The target was the probable 3-phenylpropionate dioxygenase ferredoxin subunit, or a domain of it: MSETWTFVCADGELLPSEMKTVWDEVTATPIVVFNFDGHFYALEDRCSHEDYELSPGTFDGATGSIECVLHGARFDVRDGRALCAPAYGPVTKFPVKFQHGGVWTRDDRG

The starting binder was a 113-residue nanobody, numbered here sequentially along its chain: DVQLVESGGGLVQPGGSLRLSCAASESLLRLGIMAWYRQGPGEQRELVAVIFSRGVTFYADSVKGRFTISRDNAKNMVYLLMSNLRPEDTAVYYCNRGRKDPWGQGTQVTVSS

Predicted structure:
């Protein structure tokens, strides 16, 4: 199968403790990409508790957590695991690669 | 249960414009991402445009530069402004917020000379 990657940003454009939302056109999936202390991670931009966007929440660049604005559910940006109640389950993690002077991601499900 | 009601469709000539409306029964601030889809005769439903709660937008290639999605959180309304319409834009248009809600009745757009 052909694999299509979505461009996120140029090298150096997304700073530590910042995040950016992109849209995977192939799968119709919102993806949020985090720079956690120089390491890049991608999660589905949808809180598992309420299906609300994750990216409006607070990204704590010191601990690597993202908190959903609606109910305060927190998730680890590195793997999407739930860190506390009321989170229903984890948020899906997506791959990140560095190529052609930039950061790329995609919804690799299915 | 969230209800999403589409309106504003109609018959229009090629090159014309229409503005579709989607009325939400709950606050858009709590609903998050909103989208327009369409389904033409004998076709699968396809994504047309997406708008995030903070206003970031994405469009299908077939409508880029011609369609504009917007939201008015105060009125709980999502809009699709369609310009330079073509016969291939003929479809039933649906407002939806992803995987949670059932599809509404939609609004018919017919582009015919």
């Amino acid at each position: 199968m052909s694999e299509t990657w979505t461009f996120v940003c140029a090298d150096g454009e997304l700073l530590p403790s910042e995040m950016k939302t992109v849209w995977d056109e192939v799968t119709a999936t919102p993806i949020v990409v985090f720079n956690f202390d120089g390491h890049f991670y991608a999660l589905e931009d949808r809180c598992s508790h309420e299906d609300y966007e994750l990216s409006p929440g607070t990204f704590d660049g010191a601990t690597g957590s993202i908190e959903c604005v609606l109910h305060g559910a927190r998730f680890d940006v590195r793997d999407g695991r739930a860190l506390c109640a009321p989170a229903y389950g984890p948020v899906t993690k997506f791959p990140v690669k560095f190529q052609h002077g930039g950061v790329w991601t995609r919804d690799d499900r299915g | 249960d969230v209800q999403l009601v589409e309106s504003g469709g109609g018959l229009v000539q090629p090159g014309g414009s229409l503005r579709l409306s989607c009325a939400a029964s709950e606050s858009l601030l709590r609903l998050g991402i909103m989208a327009w889809y369409r389904q033409g005769p004998g076709e699968q439903r396809e994504l047309v445009a997406v708008i995030f709660s903070r206003g970031v937008t994405f469009y299908a290639d077939s409508v880029k530069g011609r369609f504009t999605i917007s939201r008015d959180n105060a009125k709980n309304m999502v809009y699709l402004l369609m310009s330079n319409l073509r016969p291939e834009d003929t479809a039933v248009y649906y407002c939806n917020r992803g995987r949670k809600d059932p599809w509404g009745q939609g609004t018919q757009v017919t582009v015919s000379s």

The site combined the target's strand residues T21, V22, W23, A28 and P30 with its loop residues E25, D45, R46, D51, Y52, E53 and P56, placing a largely nonpolar patch beside acidic loops. At the start, the binder's L47, V50, F52 and F58 gathered around target W23, while its I33 and S53 hydrogen-bonded to target E53. All structures and changes in binding described here were predicted by a computer model, not measured. Each candidate was made by substitution in the best design so far, the incumbent, and compared with it.

The first candidate, G32->Y in CDR1, was computed to be about neutral. Glycine had only grazed target Y52 and E53, whereas tyrosine lay against D51 and Y52. The binder's L31 gained contacts, including a backbone hydrogen bond to target E53, but its L29 and I33 lost their backbone hydrogen bonds. The gains and losses may have cancelled, and the starting design stayed.

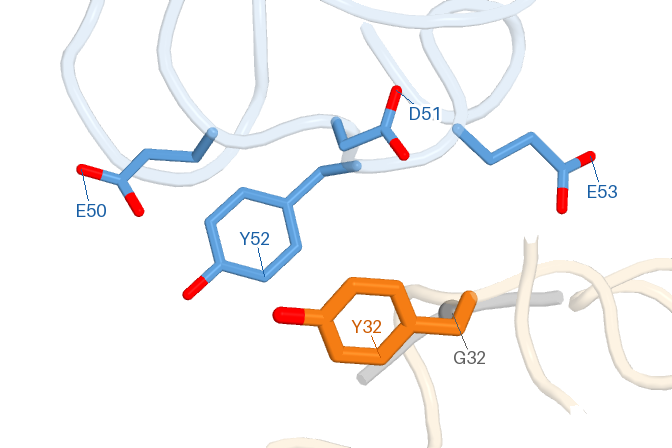
G32->Y near target D51, Y52 and E53, with the old side chain in gray, the new one in orange and target residues in blue. Each close-up shows one of several predicted models, with close polar atoms joined by dashes; only those that persist from model to model count as bonds in the text.

S53->A in CDR2, together with K100->R in CDR3, was computed to be unfavorable. The binder's serine had hydrogen-bonded to target E53, and its lysine had been at the fringe of target E50 and D51. Losing the serine hydroxyl was a plausible cost, but the candidate could not be placed reliably and the two substitutions were not separated.

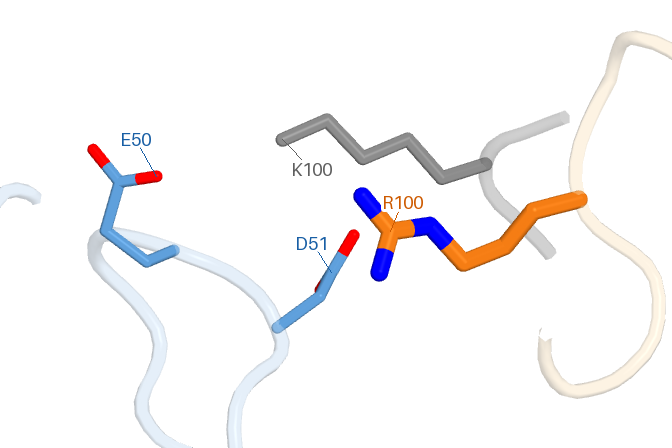
K100->R near target E50 and D51, with the variant laid onto the earlier design's pose.

For R99->L in CDR3, the computed effect was favorable. Arginine had sat close to target R46, positive charge beside positive charge, while leucine rested against target A28. The binder's I33 also reached target W23, although hydrogen bonds from binder residues 29, 33 and 54 disappeared. Trading repulsion for a nonpolar contact probably outweighed those losses. This candidate became the incumbent.

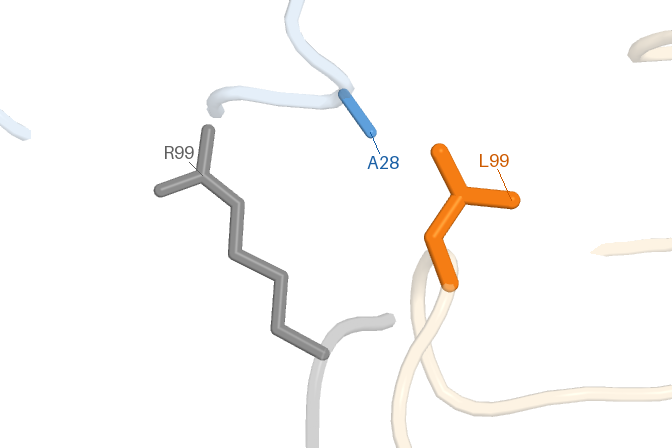
R99->L beside target A28, with the old binder laid onto the new pose.

R54->S in CDR2 was computed to be unfavorable. The long arginine side chain had lain against target P56, whereas serine only brushed target E53. The lost contact may have mattered in this background, and arginine was retained.

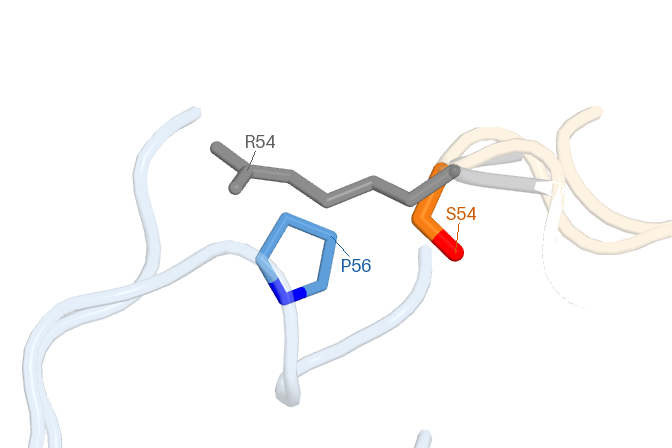
R54->S shown with target P56.

L29->D in CDR1 made essentially no computed difference. Leucine had by now only a marginal contact with target Y52, and aspartate formed a backbone hydrogen bond to it. The binder's I33 and R54 recovered their hydrogen bonds, but I33 left target W23. These exchanges brought no net gain, so the incumbent stood.

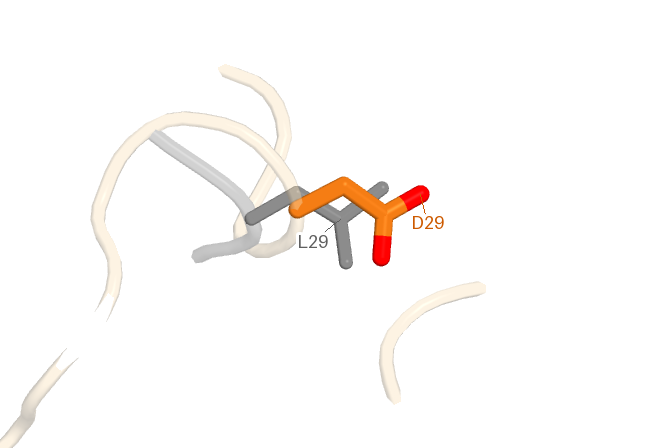
L29->D, with no target residue close enough to be drawn.

The CDR2 substitution F52->A was computed to be strongly unfavorable. The binder's phenylalanine had touched target T21, W23, P30 and E53, bridging the strands and the neighbouring loop. With only a methyl group there, no dependable binding arrangement emerged. Because this substitution was made alone, it gave good reason to infer that the ring anchored the interface.

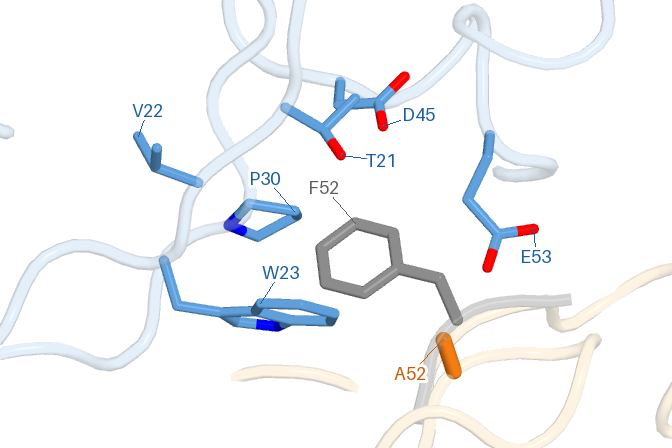
F52->A amid target T21, W23, P30 and E53.

Pairing V56->D with F58->I, both in CDR2, gave a strongly unfavorable prediction. The valine had made no consistent target contact, but the phenylalanine had covered target V22 and W23. The model could not settle on a complex. Isoleucine lacks a flat aromatic face, and aspartate added negative charge near an acidic target, so either could have been responsible.

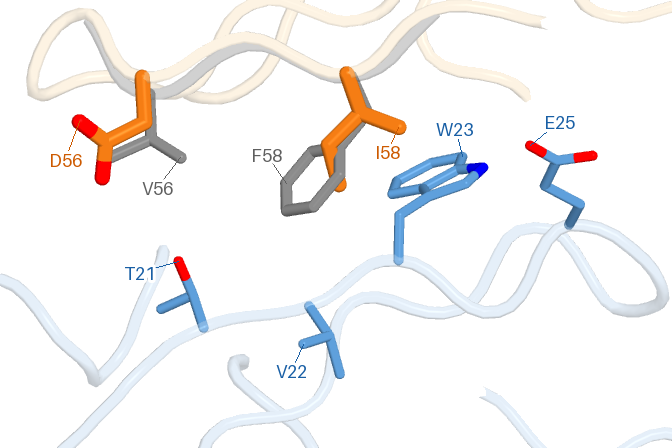
F58->I and V56->D with target V22, W23 and E25, the variant laid onto the earlier design's pose.

R30->W in CDR1 with F52->H in CDR2 was computed to be highly unfavorable. The binder's R30 had hardly met target Y52, while its F52 was central, and the candidate's placement was uncertain. Histidine keeps a ring but is smaller and more polar, which may have suited target W23 and P30 poorly. A cost from the tryptophan could not be excluded.

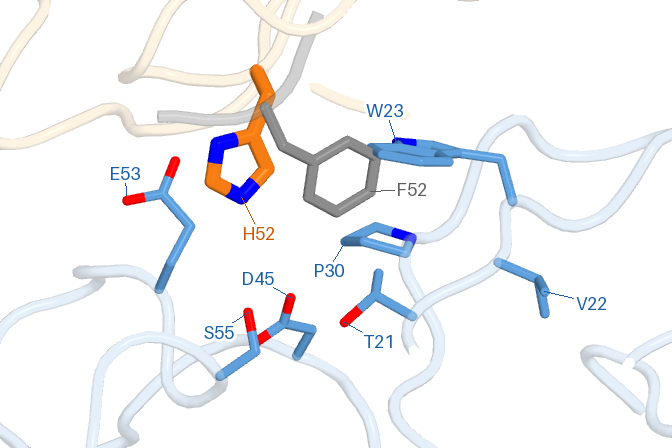
F52->H among target T21, W23, P30 and E53.

The next candidate combined I33->A in CDR1 with R54->W in CDR2, and was computed to be strongly unfavorable. Isoleucine had fitted against target W23, P30 and E53, and arginine against P56. No trustworthy complex was obtained. Alanine may have left a hollow, or tryptophan may have crowded the edge of the site.

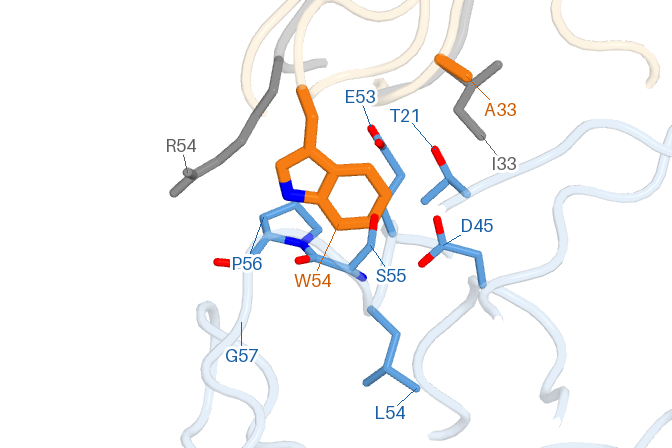
I33->A and R54->W near target D45, E53 and P56, with the variant laid onto the earlier design's pose.

L29->F in CDR1 was computed to be favorable. Leucine had just skimmed target Y52, and phenylalanine itself held no steady contact. The gains lay nearby: the binder's R30 formed a salt bridge with target E50, and the backbones of its L31 and I33 hydrogen-bonded to target E53. The benefit therefore seemed indirect, perhaps through the way CDR1 was seated. This candidate took over as incumbent, carrying F29 and L99.

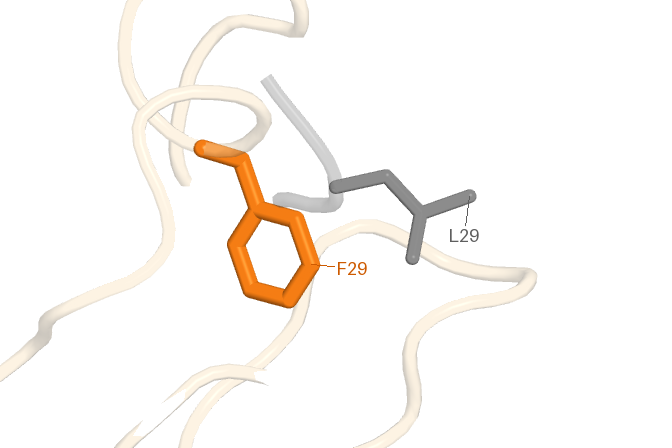
L29->F, with the old binder laid onto the new pose and no target residue near enough to draw.

Together, I33->P in CDR1 and R54->S in CDR2 were computed to be unfavorable. Proline, which has no backbone NH, kept contact with target W23 and E53 but lost P30 and the hydrogen bond to E53. Serine gave up target P56. The binder's L31 also lost its backbone bond to E53, and its R97 lost both a backbone bond to target R46 and a salt bridge with D51. The cost could not be assigned to one substitution, and neither was adopted.

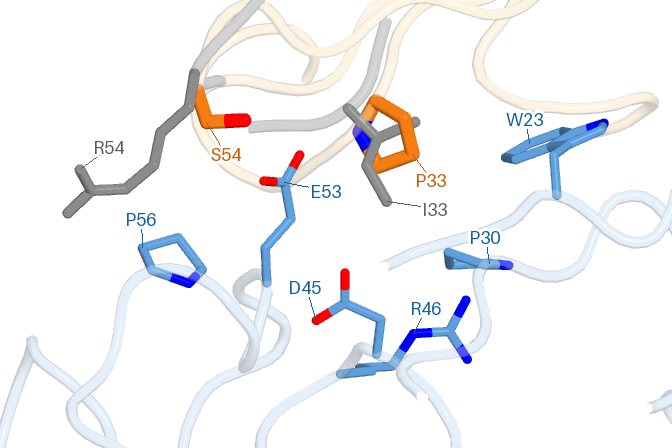
I33->P and R54->S with target W23, P30, E53 and P56.

When I33->P was instead paired with T57->A in CDR2, the computed result was favorable. Proline again gave up the backbone hydrogen bond, but this time it stayed against target W23, P30 and E53. Binder position 57 had no lasting contact as either residue. The binder's K100 moved away from the like-charged target R46, while its R97 lost the backbone bond to that residue. Reduced repulsion or a stiffer CDR1 might have helped, though the pair shared the credit. Both substitutions entered the incumbent.

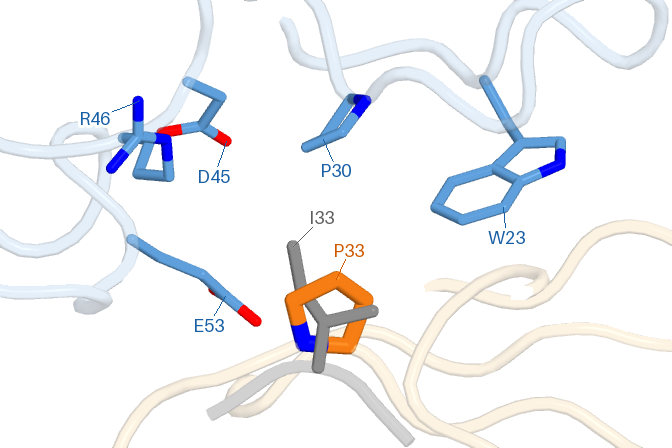
I33->P beside target W23, P30 and E53.

Changing that position alone, P33->V, was computed to be unfavorable. Valine met the same target residues, W23, P30 and E53, and restored the backbone hydrogen bond to E53. The binder's L31 gained contact with target D51, but its K100 returned toward target R46. An extra hydrogen bond was thus no guarantee of a better prediction. Proline stayed, its advantage possibly lying in how it shaped the loop.

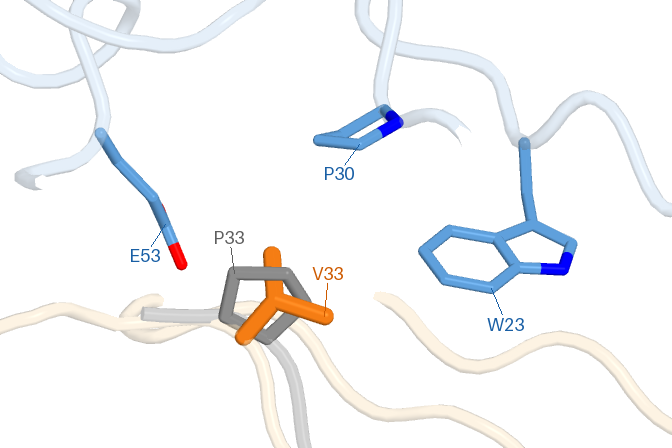
P33->V against target W23, P30 and E53.

A strongly unfavorable result was computed for G32->K in CDR1. Glycine had scarcely reached target E53, and lysine leaned on target Y52 without forming a salt bridge to the nearby acids. The binder's P33 lost target P30, and its framework residue L47 shifted from target E25 to W23. Since tyrosine had been tolerated here earlier, size alone was an unlikely explanation. Lysine may have unseated the loop now that proline followed it.

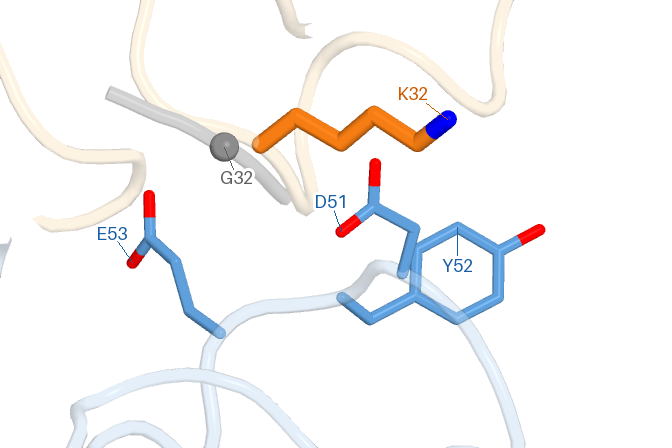
G32->K near target D51, Y52 and E53.

V50->I in CDR2 was computed to be strongly unfavorable. Valine had sat directly against target W23, and with isoleucine the model found no convincing placement. The two side chains differ by a single methylene group, which suggested a snug fit with little room to grow.

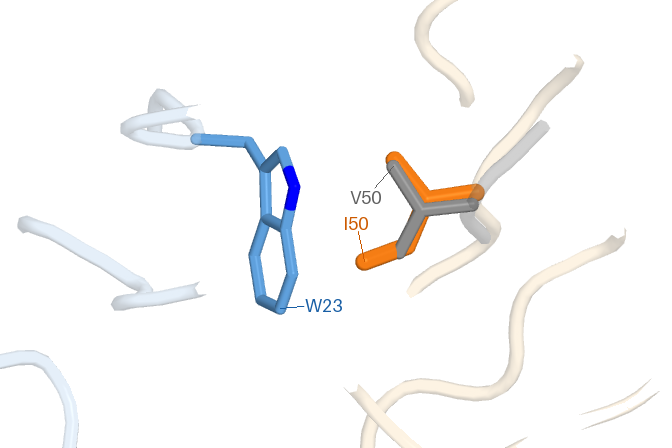
V50->I next to target W23.

F29->L in CDR1, combined with R54->S in CDR2, was computed to be favorable. The restored leucine nestled against target Y52, where phenylalanine had made no stable contact, and serine left target P56 without finding another partner. The binder's L31 lost its contact with Y52 and its backbone bond to E53, and K100 again approached target R46. These contacts did not readily explain the gain. Serine 54 had appeared in unfavorable candidates, and leucine 29 had earlier been bettered by phenylalanine, so their effects seemed to depend on the surrounding sequence. The candidate became the incumbent.

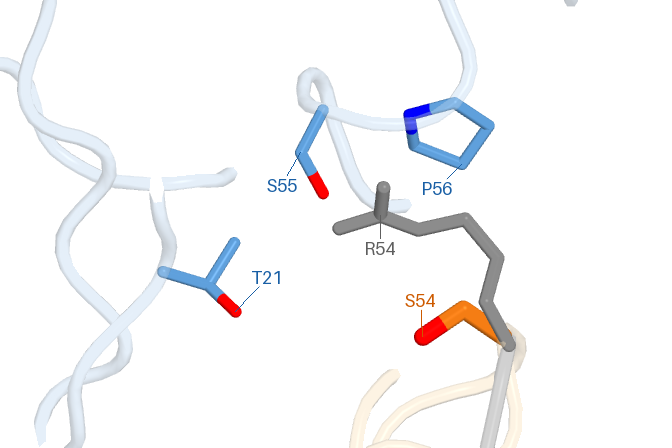
R54->S shown with target T21, S55 and P56.

L29->Y in CDR1 with F52->H in CDR2 came out as strongly unfavorable in the computation. Leucine had contacted target Y52, and phenylalanine the cluster of T21, W23, P30 and E53. The new complex could not be modelled reliably. Histidine was the likelier cause, given how varied the tolerated residues at binder position 29 had been, but it was never tested alone.

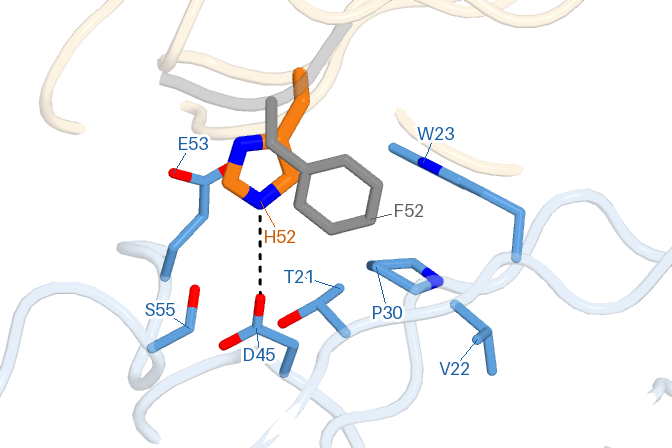
F52->H facing target T21, W23, P30 and E53.

F58->Y in CDR2 and L99->G in CDR3 were jointly computed to be highly unfavorable. Phenylalanine had lain over target V22 and W23, and leucine against A28. The candidate's binding geometry remained unresolved. Tyrosine's hydroxyl may have been hard to accommodate, while glycine removed a nonpolar side chain and could have loosened CDR3.

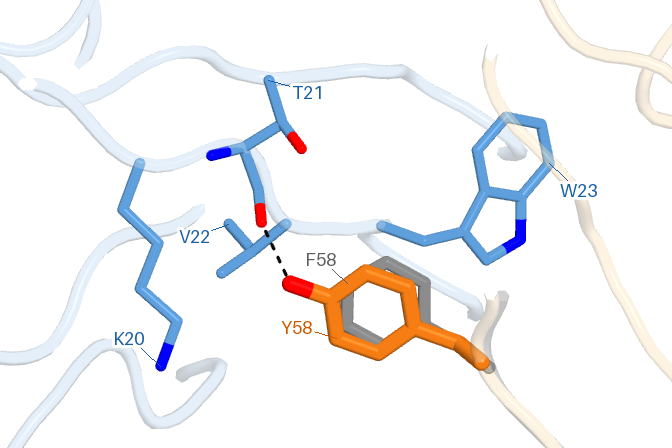
F58->Y beside target T21, V22 and W23.

For L31->F in CDR1 with R97->E in CDR3, the computed outcome was strongly unfavorable. Binder position 31 made only glancing contacts, with target D51 before and with R46 and D51 afterwards. Arginine 97 had formed a salt bridge with target D51, whereas glutamate merely brushed W23 and R46. The charge reversal was the more plausible cause, although it was not isolated, and the incumbent remained.

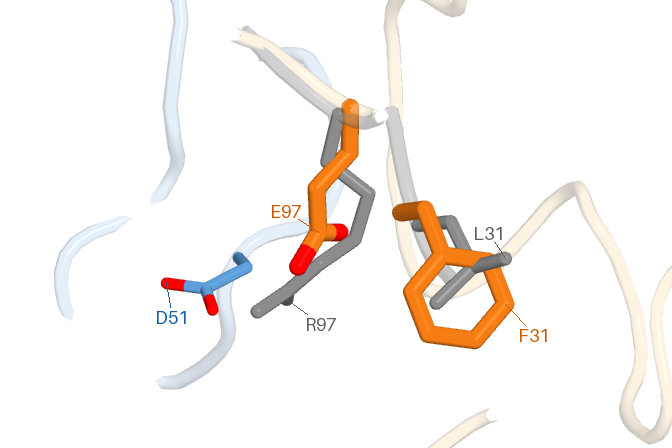
R97->E and L31->F shown with target D51.

The best design overall carried I33->P, R54->S, T57->A and R99->L, with position 29 back at leucine. It had a confidently modelled interface and was computed to be far more favorable than the start: DVQLVESGGGLVQPGGSLRLSCAASESLLRLGPMAWYRQGPGEQRELVAVIFSSGVAFYADSVKGRFTISRDNAKNMVYLLMSNLRPEDTAVYYCNRGLKDPWGQGTQVTVSS

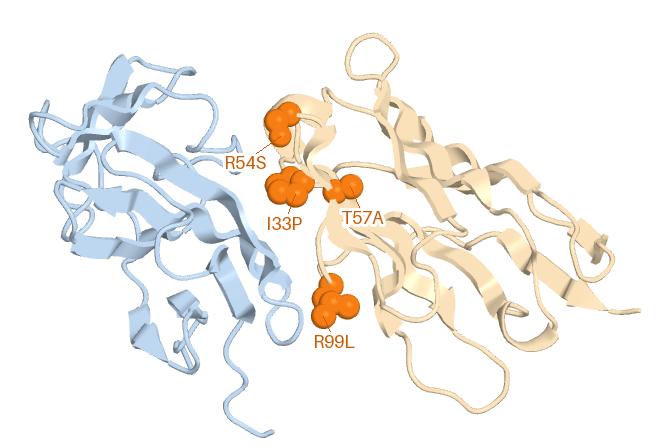
The whole final complex, with the target in pale blue, the binder in pale orange and side chains that differ from the start as orange spheres.

The predictions favored a closely fitted nonpolar surface around target W23 and P30. On the binder, that meant phenylalanine at 52, valine rather than isoleucine at 50, and proline rather than valine at 33. Phenylalanine at 58, covering target V22 and W23, also appeared worth keeping, although it was only changed in pairs. At binder position 99, leucine against target A28 was preferred to arginine beside target R46.

Around this core, the favored design met the target's acids with specific partners: binder S53 hydrogen-bonded to E53, and binder R97 and K100 formed salt bridges with D51, even though K100 remained near R46. Binder positions 29 and 54 depended on context and were best judged together with other substitutions. The predictions argued against shrinking F52, enlarging V50 or placing lysine at 32, and, less directly, against histidine at 52 or an acid at 97.